# Mutating a nanobody against a Streptomyces DUF1902 protein

The starting design was a 119-residue nanobody (VHH) against a DUF1902 domain-containing protein from Streptomyces.

Target sequence, possibly one domain of the protein: MATTTYWTWIVECDEPGTGRRIASEGEVLAPLDATEQEIRQRLFPDLTAELQRRYGAGFQVEDLAPSCRFDRK

Starting nanobody: QVQLVESGGGLVQAGGSLRLSCTASGRTFSIAQMAWFRQAPGKEREFLATVYWSSGGTYYMDSVKGRFTISRDKGKNTVYLQMDSLKPEDTAVYYCTAISYSEPNDRYWGQGTQVTVSS

Numbering runs sequentially along each chain, with no antibody scheme. All structures and binding outcomes here were computed rather than measured.

The nanobody straddled a strand and a helical face of the target. Along the strand, its Gln33 and Tyr52 hydrogen bonded to the backbone of target Leu29, while Phe37 and Ile99 packed against that leucine. On the helical side, the CDR2 backbone hydrogen bonded to target Arg42 and Asp46, and CDR3 Tyr101 lay against target Trp9, Asp46 and Glu50. The binder's Arg107 formed a salt bridge with target Glu27.

Each trial mutated the best design so far, called the reference, and was compared with it.

## Trial 1: A32Q + Y101W

Predicted binding by the A32Q + Y101W variant far surpassed that of the starting design. In CDR1, Ala32 had only grazed target Asp46, whereas glutamine hydrogen bonded to the backbone of target Glu27 and packed against Leu43. In CDR3, tryptophan kept the tyrosine's contacts, including a backbone hydrogen bond to target Arg54, and also reached Leu47. The binder's Phe47 and Tyr59 gained packing, while its Ser30 lost a hydrogen bond to target Glu50.

Both larger side chains plausibly filled unused space, though their contributions could not be separated. This variant became the reference.

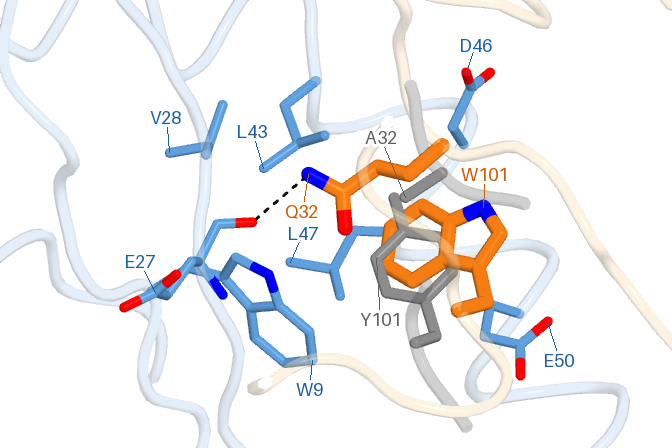
A32Q + Y101W near target Trp9, Glu27, Leu43, Asp46, Leu47 and Glu50, with old side chains in gray, new ones in orange and target residues in blue. Each close-up shows one of several predicted models, with close polar atoms joined by dashes; the description keeps to bonds found in a majority of the models.

## Trial 2: Q32F

The computed outcome for Q32F, set against the reference, was a loss. Phenylalanine packed against target Val28, Leu43 and Asp46, but its ring could not replace the glutamine's hydrogen bond to the Glu27 backbone. The binder's Phe47 and Tyr59 also lost some packing. A slim, flexible amide seemed to suit this spot beside the strand better than a ring, so Gln32 stayed.

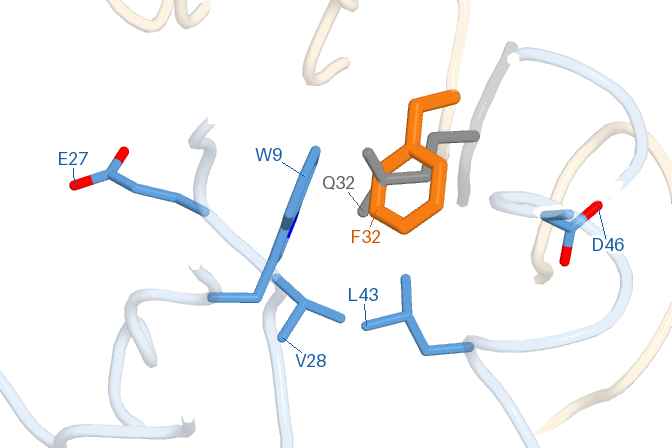
Q32F with target Trp9, Glu27, Val28, Leu43 and Asp46.

## Trial 3: Q33Y

For Q33Y, predicted binding fell sharply. Gln33 in CDR1 had both packed against target Leu29 and hydrogen bonded to its backbone. With tyrosine, no reliable placement emerged, so there were no new contacts to interpret. The ring may have been too bulky and rigid to take over the amide's role. The mutation was dropped.

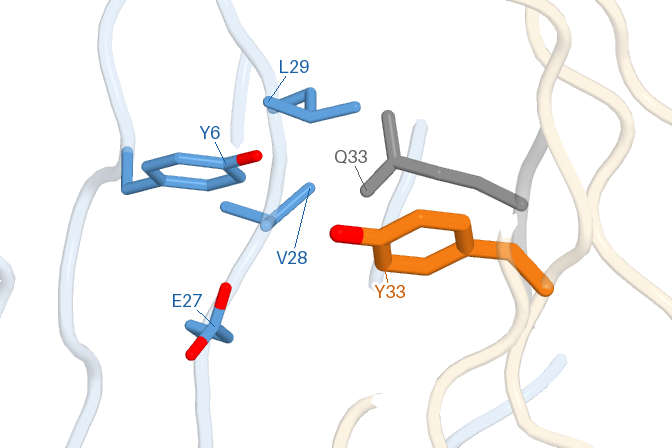
Q33Y with target Tyr6, Glu27, Val28 and Leu29.

## Trial 4: Q33P

With Q33P, the binder likely ranked far below the reference. Again the modelled arrangement was too uncertain to read. Proline has no hydrogen bond donor and restricts the backbone, so it could have both removed the link to target Leu29 and distorted CDR1. Similar results from such different residues suggested that the glutamine itself mattered, and it was retained.

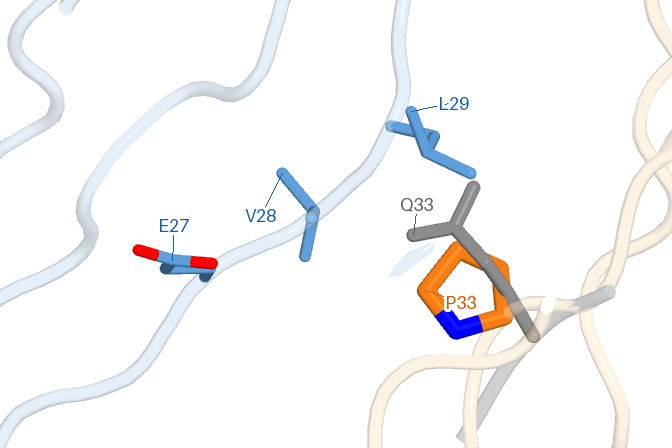
Q33P with target Glu27, Val28 and Leu29.

## Trial 5: Y59K

Predicted binding by the Y59K variant resembled that of the reference. Tyr59 in CDR2 had packed against target Pro31, Glu38 and Arg42 and hydrogen bonded to the Ile39 backbone. Lysine kept only the Pro31 contact, and the binder's Phe47 lost touch with target Leu29. The contacts did not explain why this cost so little. Tyr59 remained in the reference.

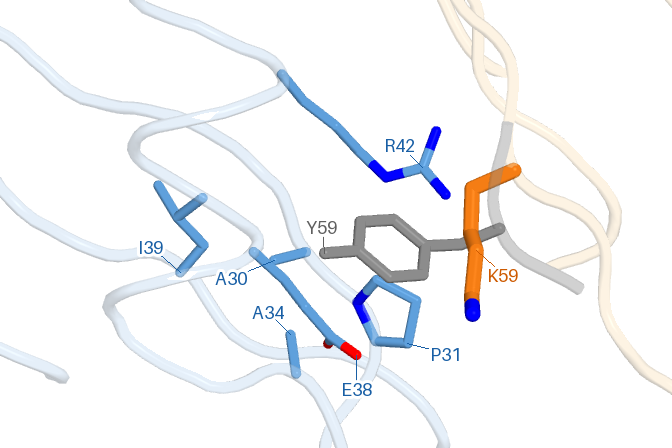
Y59K with target Pro31, Glu38, Ile39 and Arg42.

## Trial 6: S54A

Against the reference, the modelled outcome for S54A was a wash. This CDR2 residue hydrogen bonded to target Asp46 through its backbone, so alanine preserved that bond along with the packing on Asp46. The serine hydroxyl was apparently dispensable. The mutation was not carried forward.

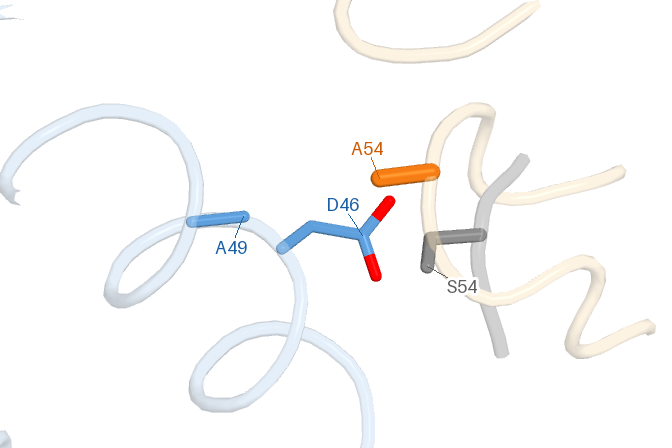
S54A with target Asp46 and Ala49.

## Trial 7: Q32H + S102Y

For Q32H + S102Y, predicted binding decreased. Histidine kept the hydrogen bond to the target's Glu27 backbone but packed against Val28 instead of Leu43. CDR3 position 102 made no lasting target contact as serine or tyrosine. The binder's Thr58 lost its backbone hydrogen bond to target Arg42, and Phe47 and Tyr59 lost the same packing as with Q32F.

That resemblance hinted that a ring at position 32 shifted the binder even when it could hydrogen bond, though an indirect effect of S102Y remained possible. Neither mutation was kept.

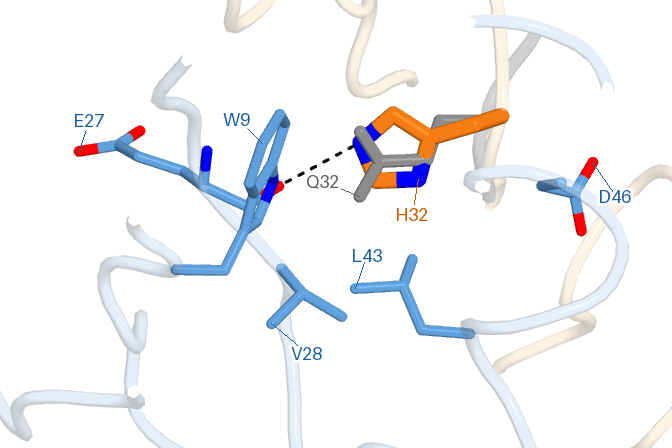
Q32H with target Glu27, Val28 and Leu43.

## Trial 8: S54Y

With S54Y, the binder likely ranked above the reference. Tyrosine preserved the backbone hydrogen bond and packing with target Asp46 and extended along the helix to Ala49. Elsewhere, the binder's Gln33 gained packing on target Val28, Tyr59 reached target Ala30, and Phe47 moved from target Thr4 to Thr5.

Since alanine had made little difference here, the benefit probably came from a side chain large enough to cover more of the helix. This became the new reference.

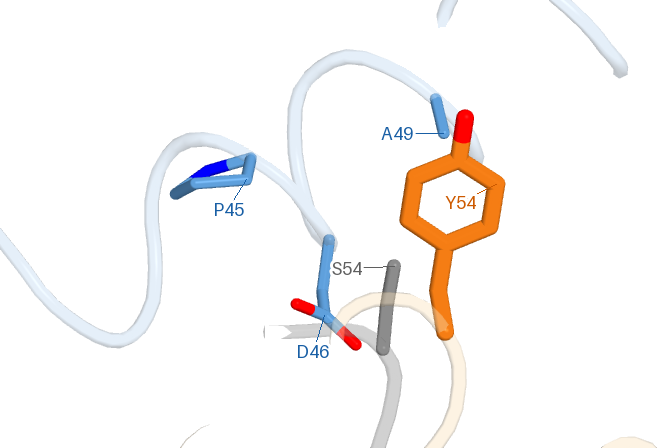
S54Y with target Pro45, Asp46 and Ala49.

## Trial 9: W101N

Predicted binding by the W101N variant trailed far behind that of the reference. Asparagine retained the backbone hydrogen bond to target Arg54 and the packing on Glu50, but lost Trp9, Asp46 and Leu47. Packing also shifted around the binder's Gln33, Phe47 and Ser55. A small polar group evidently could not replace the broad indole spanning the target's strand and helix. Trp101 stayed.

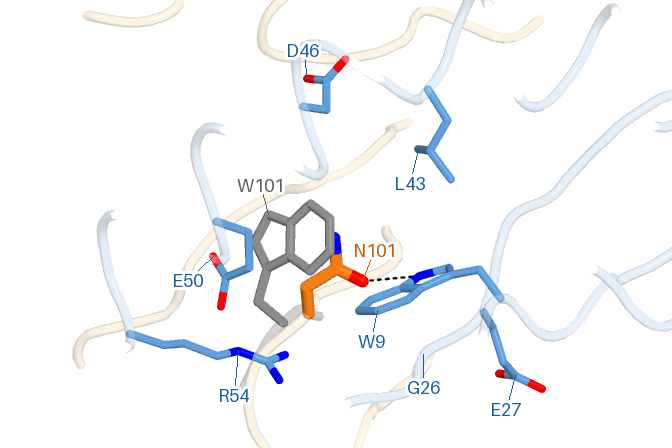
W101N with target Trp9, Asp46, Glu50 and Arg54.

## Trial 10: W101L

The computed outcome for W101L, relative to the reference, was a large loss. Leucine packed against target Asp46 and Glu50 and kept the backbone bond to Arg54, but reached neither Trp9 nor Leu47. The binder's Trp53 and Ser55 also lost their hydrogen bonds to target Asp46.

Hydrophobicity alone therefore seemed insufficient. The site appeared to need a large, flat side chain, which may also have helped keep CDR2 seated. The mutation was discarded.

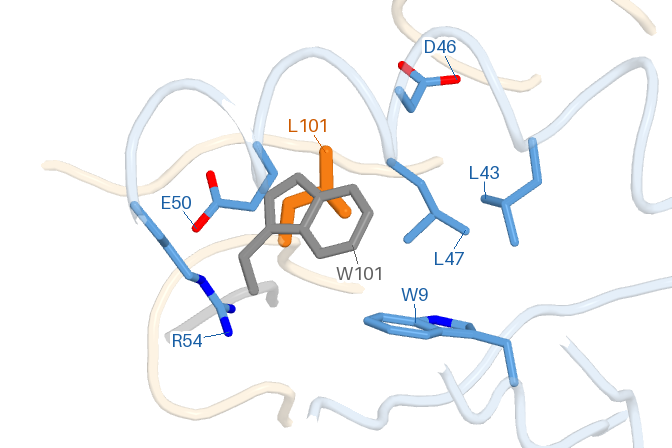
W101L with target Trp9, Asp46, Leu47 and Glu50.

## Trial 11: Y54N + W101T

For Y54N + W101T, predicted binding dropped steeply. Asn54 added a side-chain hydrogen bond to target Asp46 but gave up the packing on Ala49. Thr101 hydrogen bonded to and packed against target Glu50, while losing Trp9, Asp46, Leu47 and the backbone bond to Arg54.

The new polar contacts apparently did not compensate for the missing rings. Earlier trials suggested that removing Trp101 could account for the drop, but the share due to Y54N was unknown. The reference stood.

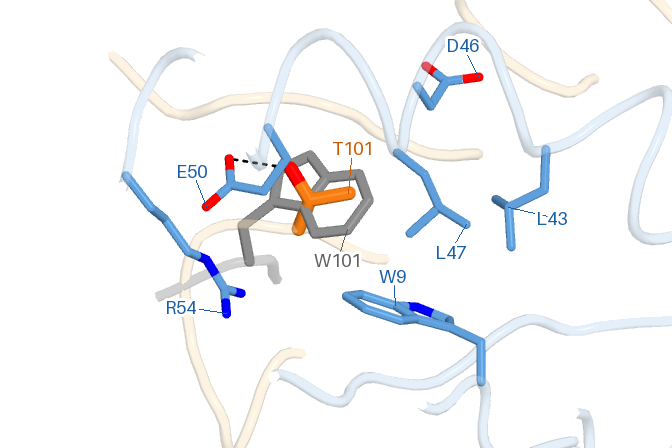
W101T with target Trp9, Asp46, Leu47, Glu50 and Arg54.

## Trial 12: G57N

With G57N, the binder likely ranked higher than the reference. Gly57 in CDR2 had made no consistent target contact, whereas asparagine packed against target Arg42 and hydrogen bonded to its backbone. Farther away, the binder's Gln32 gained a hydrogen bond to target Trp9, and Pro104 formed a backbone-to-backbone hydrogen bond with target Glu27.

The short amide seemed to fit neatly against the helix, perhaps settling the wider interface too. This variant took over as the reference.

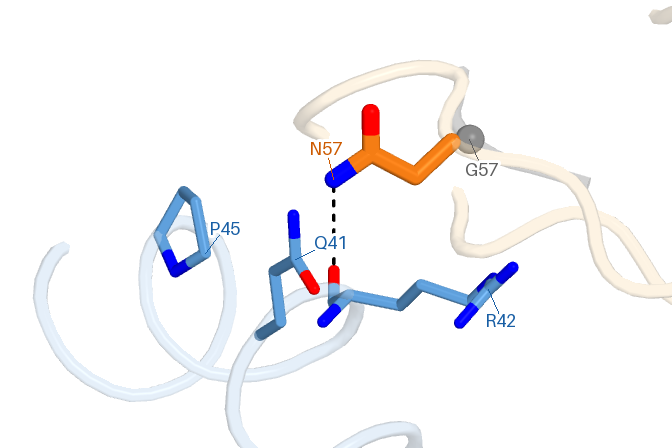
G57N with target Gln41, Arg42 and Pro45.

## Trial 13: I99A

Predicted binding by the I99A variant fell short of that of the reference. Ile99 in CDR3 had rested on target Glu27, Val28 and Leu29, and alanine held none of these contacts. The binder's Arg107 picked up packing on target Leu29 and moved away from the like charge of target Lys73, but that apparently did not offset the lost hydrophobic cover over the strand. Ile99 was retained.

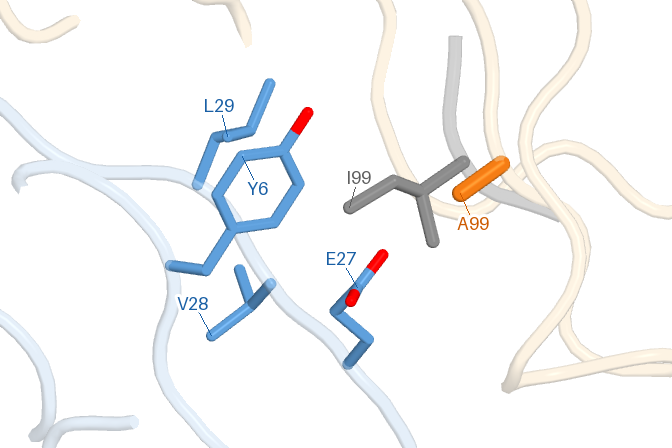
I99A with target Tyr6, Glu27, Val28 and Leu29.

## Trial 14: R107Q

Compared with the reference, R107Q came out about even in predicted binding. Arg107 in CDR3 had packed against target Tyr6 and formed a salt bridge with Glu27, but also sat near the positive Lys73. Glutamine kept the Tyr6 packing and hydrogen bonded to that residue, while the binder's Gln33 and Ile99 lost some strand packing.

Giving up the salt bridge may have been balanced by the new hydrogen bond and relief from charge repulsion. Arg107 stayed.

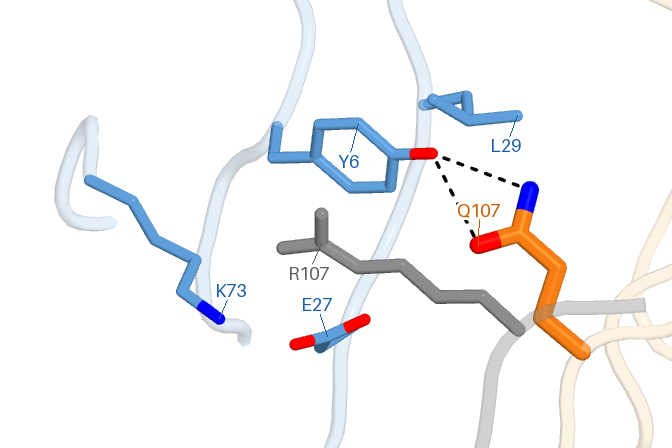
R107Q with target Tyr6, Glu27, Leu29 and Lys73.

## Trial 15: N57R

For N57R, predicted binding declined. Arginine packed against target Arg42 and Pro45, and its hydrogen bond went to the backbone of Gln41 instead of Arg42. The hydrogen bonds from the binder's Gln32 and Pro104 that had arrived with Asn57 disappeared. A long, positive side chain next to the target's own arginine was plausibly a poorer fit than a compact, neutral one. Asn57 was kept.

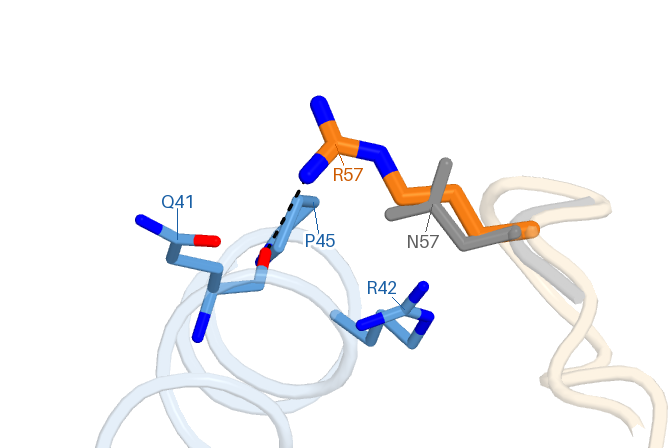
N57R with target Gln41, Arg42 and Pro45.

## Trial 16: T50S + R107H

With T50S + R107H, the binder likely ranked far below the reference. Thr50 in CDR2 had only brushed target Leu29, and serine made no persistent contact. His107 packed against target Tyr6 and Glu27, replacing the salt bridge with a hydrogen bond. The binder's Gln32 lost its bond to target Trp9, and Gln33 and Phe47 lost some packing, although Ile99 reached target Tyr6.

Given R107Q, the missing salt bridge was an unlikely explanation by itself. Thr50 may have supported its neighbors, or histidine may have fitted poorly, but the contacts did not settle it. Both mutations were dropped.

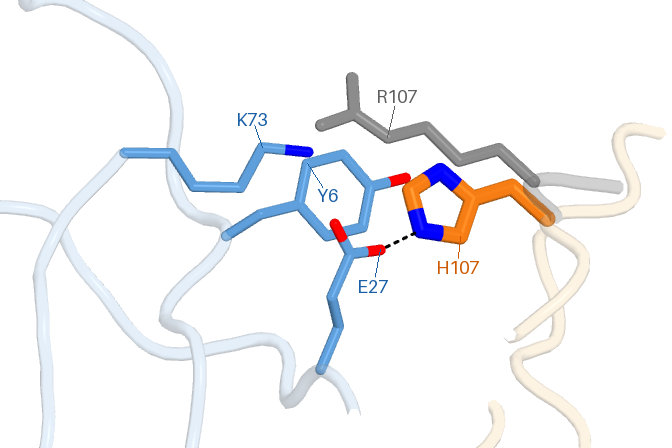
R107H with target Tyr6, Glu27 and Lys73.

## Trial 17: T50S + Y52K

Predicted binding by the T50S + Y52K variant lagged far behind that of the reference, and the nanobody docked differently. Ser50 again lacked a stable contact. Tyr52 in CDR2 had bridged the target's strand and helix, packing against Val28, Arg42 and Leu43 and hydrogen bonding to the Leu29 backbone. In the new pose, lysine instead formed salt bridges with target Asp46 and Glu50.

Those charge pairs apparently could not replace the original fit. T50S was never tested alone, so the loss could not be assigned to either mutation, and neither was kept.

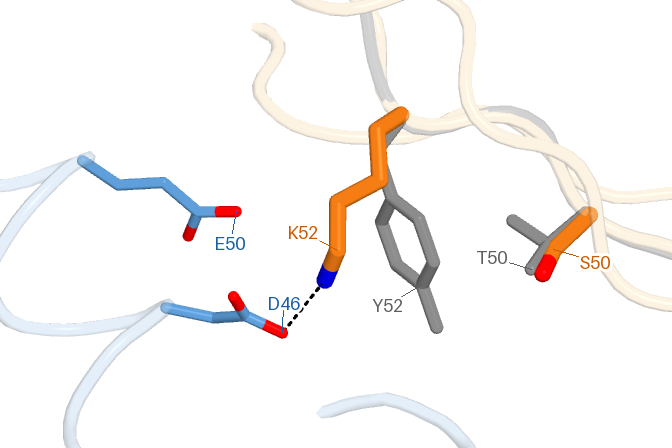
T50S + Y52K with target Asp46 and Glu50, the old binder laid onto the new pose.

## The best design and what this target wants

The best design came from trial 12 and carried A32Q + S54Y + G57N + Y101W. It was predicted to bind far better than the start, with a confidently modelled interface.

Final sequence: QVQLVESGGGLVQAGGSLRLSCTASGRTFSIQQMAWFRQAPGKEREFLATVYWYSGNTYYMDSVKGRFTISRDKGKNTVYLQMDSLKPEDTAVYYCTAISWSEPNDRYWGQGTQVTVSS

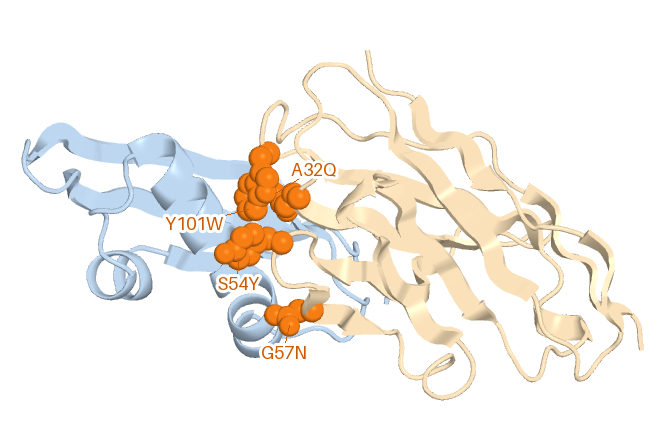
The whole final complex, with the target in pale blue, the binder in pale orange and side chains that differ from the start as orange spheres.

Along the target's Glu27 to Leu29 strand, the predictions favored glutamines at binder positions 32 and 33 to hydrogen bond with the backbone, and a hydrophobic side chain such as isoleucine at 99 to cover it. Toward the helical face, they favored tryptophan at 101 spanning target Trp9 and Leu47, tyrosine at 54 reaching target Ala49, and asparagine at 57 against target Arg42. The CDR2 backbone bonds to target Asp46 also looked worth preserving, as did the binder's Tyr52 and Thr50, though these two were only changed in combinations.

Binder positions 59 and 107 were more forgiving, accepting lysine and glutamine respectively with little predicted change. The predictions argued against rings at 32 or 33, smaller side chains at 99 or 101, and arginine at 57. Overall, they favored aromatic coverage and well-placed neutral hydrogen bonds over added charge.